# Side-chain replacements in a minibinder against NADPH azoreductase

The target was an NADPH azoreductase from Bacteroidota. The site was a surface of helices and loops carrying charged, polar and hydrophobic side chains.

Target sequence: MKVLAFAGSNSRQSINKSLLKYALSLAEGIEIEWIDLNDYEMPIYSVERNQEGGIPAQAVDFKRKLDAADAIACSLAEHNGAFSTAFKNLYDWTSRIDMNIFGQKPMLLMSTSPGQRGGASVLNLAAETFPWFGANIIAKYSLPNFGQSFDLTKGAIIDTEADRQLREQVTLWRKALVQSADQA

Starting 66-residue minibinder: SKEEKLKKFERKFKKFERNFKGSIEILARMAPFMDEEEVKESLEAILKYYFEEAKELKKELEKILS

This is the structural model for those sequences.
């Protein structure tokens, strides 16, 4: 079973990537394809760029990886209450290929932040809008107070209740992934 | 083995079918909220993308059978 995994950030020290790595370590029997949004730098989307130059190869590559995956796991950085610019640009270009960006693949959708909100605004924005673009959000998780909740040296959540909640969401998502793969 | 490659190809083809069907279904669901030109452009983009994917699948099958 192949999982496409990405942090919704182009930061090289993304706390969302740290959370996502830990979450995926809890799931057995998966093959993880990681992507780094730094490999998906392209001109900022505009109607004129699309009309004149067409869709960048990076967006086509992203769409192909989404289509090849059995499931999706992502953890979104929150920038000014919304998606990071890097993610939003890739998302916008990809939508011009096909509105069915996420292909009904079982999705683990996460966010974390240093503050008490845990990326709540970007997480809610994604939860409300990704289904319009073919997302099948099976599990959703927010990790507030990253610096206190997560130990970077251990690569793990150290807050017991936060860890229990993540394990519940990962279990839910993995069951859906296994069921979907058996139908394939 | 040839049989293993054909089984892997069949799974790939089933993913293609599900992806393409899903794309058409989402467009149909969204079409009432779009103007006619937007629907036409979206359909053309979807067909262009999946036509290229179908060509790649054809090449893969031919390679396995050769």
């Amino acid at each position: 079973m192949k999982v496409l995994a990405f942090a919704g950030s182009n930061s090289r020290q993304s706390i969302n990537k740290s959370l996502l790595k830990y979450a995926l370590s809890l799931a057995e029997g998966i093959e993880i394809e990681w992507i780094d949004l730094n490999d998906y730098e392209m001109p900022i989307y505009s109607v004129e760029r699309n009309q004149e130059g067409g869709i960048p190869a990076q967006a086509v590559d992203f769409k192909r990886k989404l289509d090849a995956a059995d499931a999706i796991a992502c953890s979104l950085a929150e920038h000014n209450g919304a998606f990071s610019t890097a993610f939003k640009n890739l998302y916008d270009w990809t939508s011009r290929i096909d509105m069915n960006i996420f292909g009904q693949k079982p999705m683990l959708l996460m966010s974390t932040s240093p503050g008490q909100r845990g990326g709540a605004s970007v997480l809610n924005l994604a939860a409300e809008t990704f289904p319009w673009f073919g997302a099948n959000i099976i599990a959703k998780y927010s990790l507030p107070n990253f610096g206190q909740s997560f130990d970077l040296t251990k690569g793990a959540i150290i807050d017991t209740e936060a860890d229990r909640q993540l394990r519940e969401q990962v279990t839910l998502w993995r069951k859906a992934l296994v069921q979907s793969a058996d139908q394939a | 083995s040839k049989e293993e490659k054909l089984k892997k190809f069949e799974r790939k083809f089933k993913k293609f079918e599900r992806n393409f069907k899903g794309s058409i279904e989402i467009l149909a669901r969204m079409a009432p909220f779009m103007d006619e030109e937007e629907v036409k452009e979206s359909l053309e983009a979807i067909l262009k993308y999946y036509f290229e994917e179908a060509k790649e699948l054809k090449k893969e099958l031919e390679k396995i059978l050769s």

All structures and binding effects described here were computed, not measured. Each mutant was made from, and compared with, the current lead, initially the starting design.

1. The replacements p.Tyr49Glu and p.Glu53Ser altered binder helix 2. Tyr49 had contacted target Lys63, Arg64 and Ile97 and hydrogen-bonded to Asp67, while Glu53 had formed a salt bridge with target Arg64. The mutant was expected to be a far weaker binder and was dropped. It could not be placed confidently on the target, possibly because aromatic packing and a charge pair vanished together.

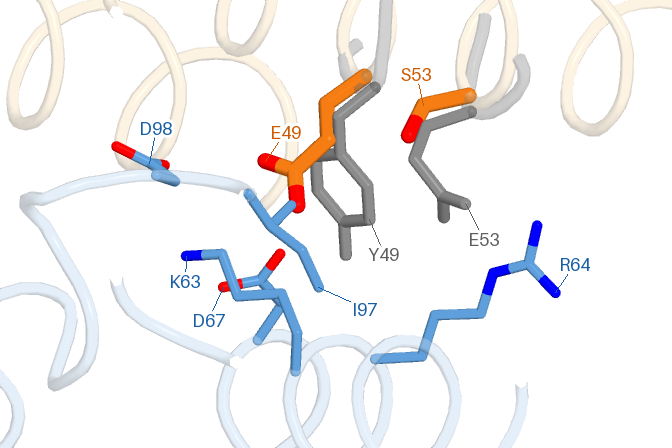
The p.Tyr49Glu and p.Glu53Ser mutant is overlaid on the earlier pose, with old side chains gray, new ones orange, and target residues, including Arg64 and Asp67, blue. Only one of the repeated predictions is pictured each time, with dashes for its possible hydrogen bonds; the text goes by what most predictions agree on, which may be fewer bonds.

2. In helix 1, p.Lys14Ile and p.Arg18Gln changed a lysine that grazed target Ala184 and an arginine without persistent contacts. A weaker binder was expected, and the current lead stood. Neither new residue engaged the target steadily, so the contacts left the decline unexplained.

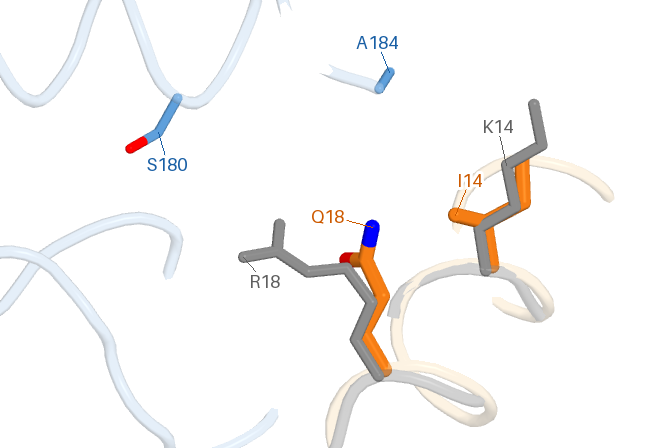
Replacements p.Arg18Gln and p.Lys14Ile appear with target Ser180 and Ala184.

3. The replacement p.Tyr50Phe removed a helix 2 hydroxyl that had hydrogen-bonded to target Asp98. This mutant was expected to be a stronger binder and became the current lead. Phe50 only brushed target Asp67 and Asp98. Shielding the hydroxyl from water may have cost more than its bond returned.

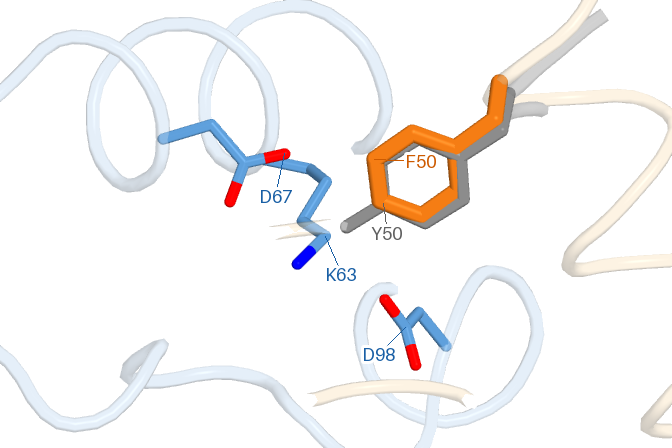
Replacement p.Tyr50Phe appears with target Lys63, Asp67 and Asp98.

4. With p.Ile46Ala, a helix 2 side chain resting on target Asp98 was shortened. Predicted binding was about equal, and Ile46 stayed. The Ala46 backbone hydrogen-bonded to that of target Ile97, and binder Ile26 reached target Gly134, but binder Ser23 lost its bond to target Asn100. Gains and losses plausibly cancelled.

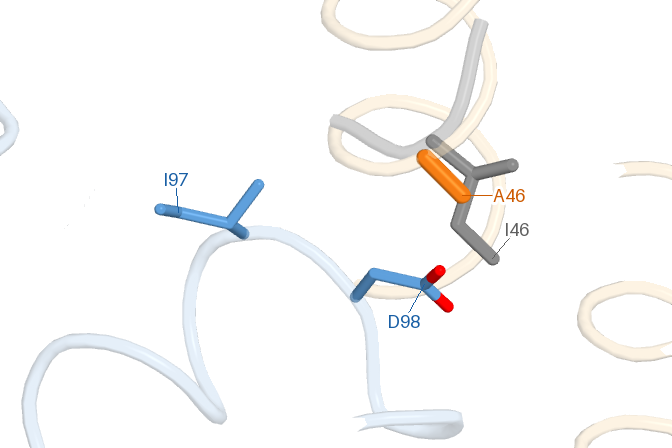
Target Ile97 and Asp98 accompany p.Ile46Ala.

5. The pair p.Arg18Trp and p.Glu53Gln replaced the unengaged helix 1 arginine and the helix 2 partner of target Arg64. A much weaker binder was expected, so neither was kept. The binder adopted a different pose, with Trp18 against target Thr153 and Gln53 lacking steady contact. Either the lost charge or the added ring could have driven the move.

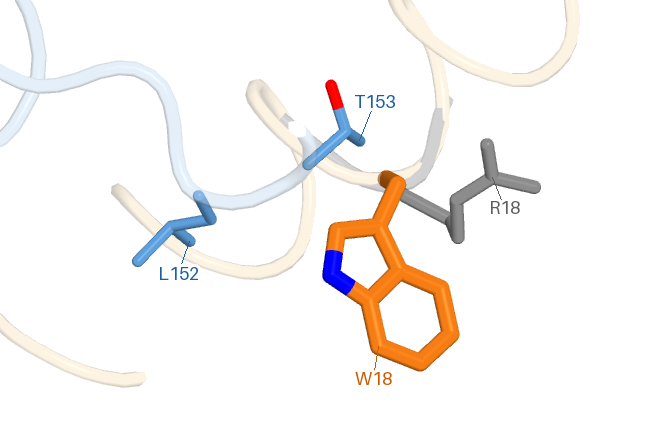
Replacement p.Arg18Trp appears with target Leu152 and Thr153, with the old binder overlaid on the new pose.

6. Helix 1 received p.Lys15Arg and p.Met30Phe. Lys15 had touched target Ala68, hydrogen-bonded to its backbone and formed a salt bridge with Asp70; Met30 had lain against target Met99. The mutant was expected to be a comparable binder and was not adopted. Arg15 preserved the lysine's interactions, while Phe30 added target Trp132 and Phe133 to its contacts, without evident net benefit.

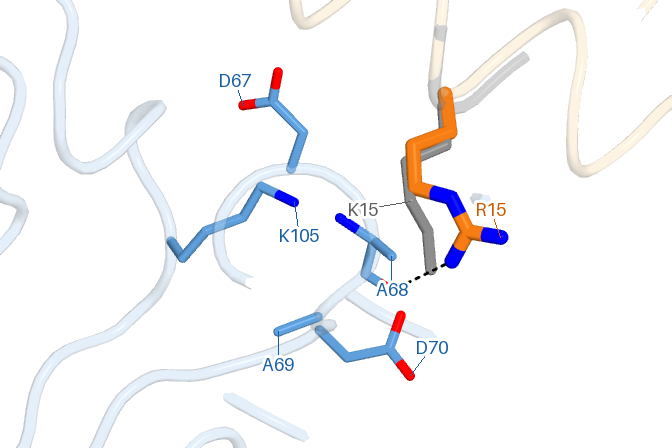
Replacement p.Lys15Arg appears with target residues including Ala68 and Asp70.

7. The replacements p.Ser23Gln and p.Ala45Val enlarged two small residues. Ser23, in helix 1, had hydrogen-bonded to target Asp98 and Asn100, and Ala45, in helix 2, had grazed target Arg96 and Ile97. Expected to be a far weaker binder, the mutant was discarded. In its altered pose, Gln23 touched target Gly147 and hydrogen-bonded to target Gln148, which Val45 also contacted. One or both side chains were probably too bulky for the original fit.

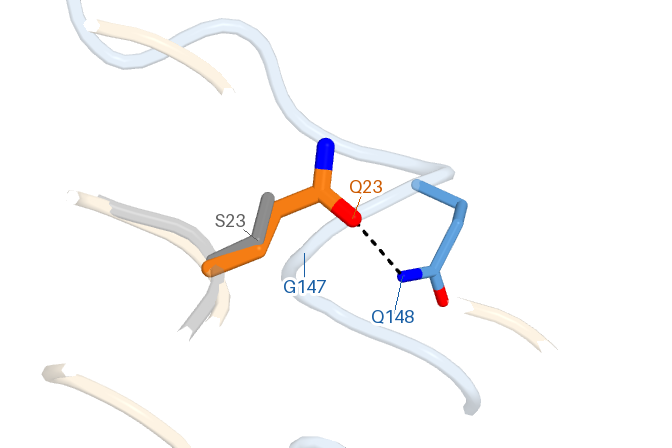
Replacement p.Ser23Gln appears with target Gly147 and Gln148, with the old binder overlaid on the new pose.

8. The replacement p.Ile26Leu changed a helix 1 residue lying against target Asn100, and p.Glu41Tyr changed a helix 2 residue without a steady partner. A stronger binder was expected, and both joined Phe50 in the current lead. Leu26 contacted target Met99, Asn100 and Phe133. Tyr41 rested on target Arg96 and hydrogen-bonded to its backbone and to target Asn50. Binder Glu38 gained a salt bridge to Arg96, while binder Arg18 and Ser23 settled against target Ala184 and Asn100, respectively. Leucine's different branching and tyrosine's reach probably broadened the interface, although their contributions were not separated.

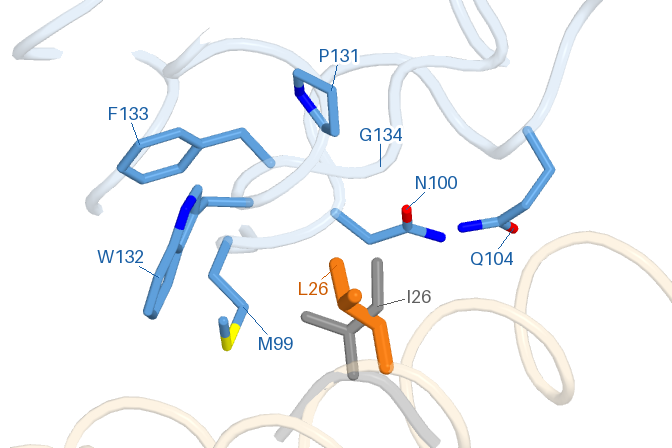
Replacement p.Ile26Leu appears with target residues including Met99, Asn100 and Phe133.

9. In the binder's loop, p.Met34Leu altered a contact with target Met99. Expected binding scarcely changed, and Met34 was retained. Leu34 met the same partner, suggesting that either hydrophobic side chain sufficed.

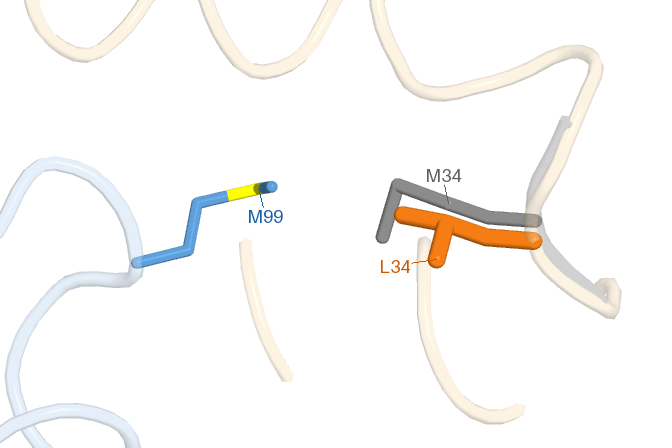
Target Met99 accompanies p.Met34Leu.

10. The replacement p.Glu53Asp shortened the helix 2 acid paired with target Arg64. This mutant was expected to be a weaker binder and was rejected. Asp53 made no lasting contact, and binder Tyr49 also lost its packing against Arg64. The salt bridge apparently required glutamate's length as well as its charge.

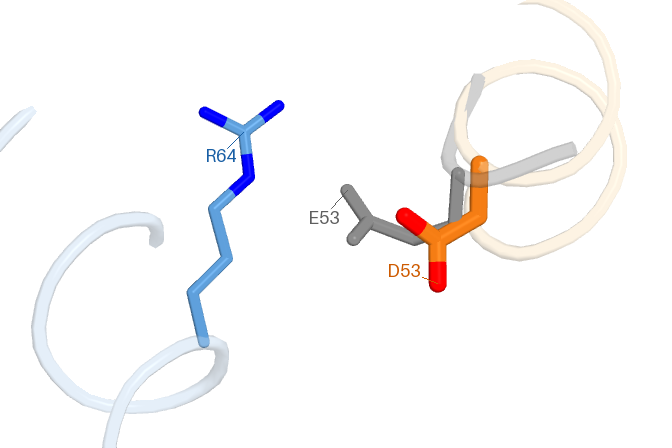
Target Arg64 accompanies p.Glu53Asp.

11. In helix 1, p.Leu27Phe enlarged another neighbor of target Met99. A similar binder was expected, leaving the current lead in place. Phe27 still touched Met99, but binder Met30 lost contact with target Trp132, so the extra bulk seemed to offer nothing.

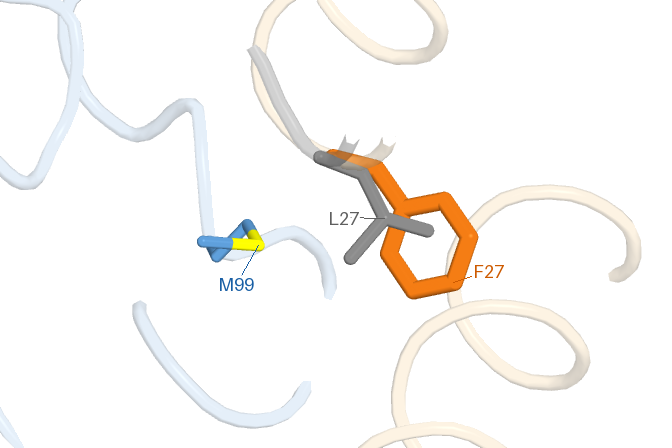
Replacement p.Leu27Phe appears with target Met99.

12. The replacement p.Ala45Ser added a hydroxyl where helix 2 lightly touched target Arg96 and Ile97. Predicted strength was essentially unchanged, and alanine stayed. Ser45 hydrogen-bonded to the backbone of both residues, perhaps just repaying the cost of shedding water.

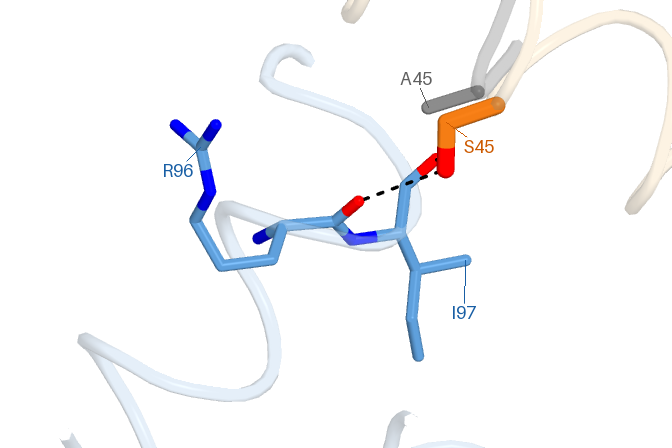
Target Arg96 and Ile97 accompany p.Ala45Ser.

13. At the same position beside target Arg96 and Ile97, p.Ala45Tyr introduced an aromatic ring. The result was expected to be a much weaker binder and was set aside. Tyr45 reached target Ile55, but binder Tyr41 lost its bond to the Arg96 backbone and binder Leu27 parted from target Met99. The ring probably wedged the surfaces apart.

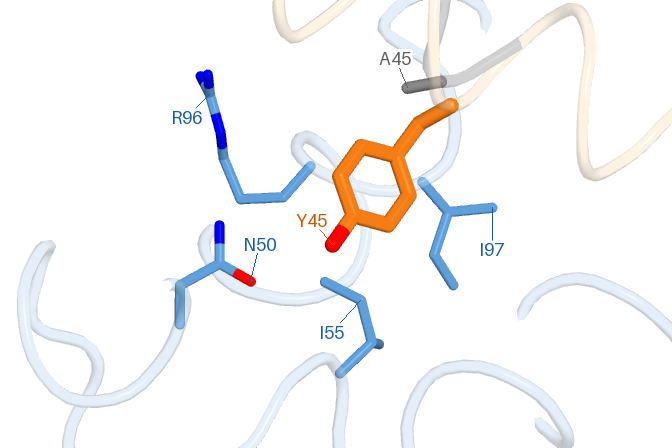
Replacement p.Ala45Tyr appears with target Asn50, Ile55, Arg96 and Ile97.

14. In helix 2, p.Ala45Ser, again beside target Arg96 and Ile97, was combined with p.Phe51Tyr at a position lacking steady contacts. An equivalent binder was expected, and neither replacement was carried forward. Ser45 repeated its backbone bonds while Tyr51 remained unengaged, consistent with both being neutral.

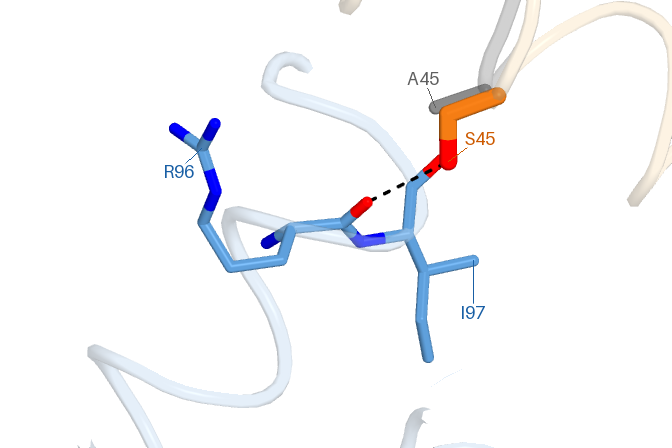
Replacement p.Ala45Ser appears with target Arg96 and Ile97.

15. Made alone, p.Lys15Arg replaced the helix 1 partner of target Ala68 and Asp70. The mutant was expected to bind about as strongly as the current lead, which was retained. Arg15 touched Ala68 but, unlike in mutant 6, lacked the hydrogen bond and salt bridge, suggesting that these contributed little.

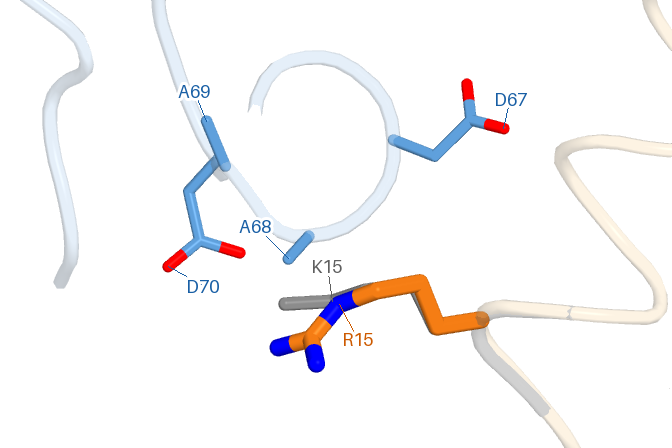
Target Asp67, Ala68, Ala69 and Asp70 accompany p.Lys15Arg.

The best design overall was mutant 8, carrying p.Ile26Leu, p.Glu41Tyr and p.Tyr50Phe. Its interface was modelled with confidence, and it was expected to be a far stronger binder than the starting design.

Final sequence: SKEEKLKKFERKFKKFERNFKGSIELLARMAPFMDEEEVKYSLEAILKYFFEEAKELKKELEKILS

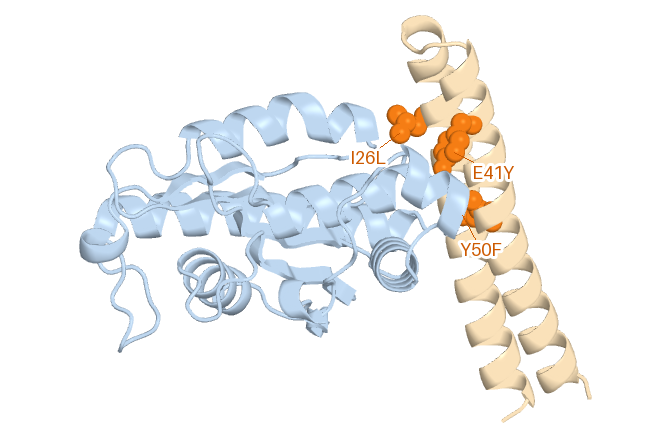
The final complex shows the target in pale blue and the binder in pale orange, with side chains that differ from the start as orange spheres.

On binder helix 2, the predictions favored Tyr49 and a full-length Glu53 against target Arg64, phenylalanine over tyrosine at position 50, and alanine or serine at position 45. They also favored, as a pair, Tyr41 against target Arg96 and Leu26 against target Met99, Asn100 and Phe133. Small, polar Ser23 bonded to target Asp98 and Asn100, and hydrophobic binder residues at 27, 30 and 34 covered target Met99, with no evident advantage from aromatic rings at 27 or 30. The changes to avoid were a shorter acid at 53, a large ring at 45, and the joint replacements tried at 49 and 53, 18 and 53, 23 and 45, and 14 and 18.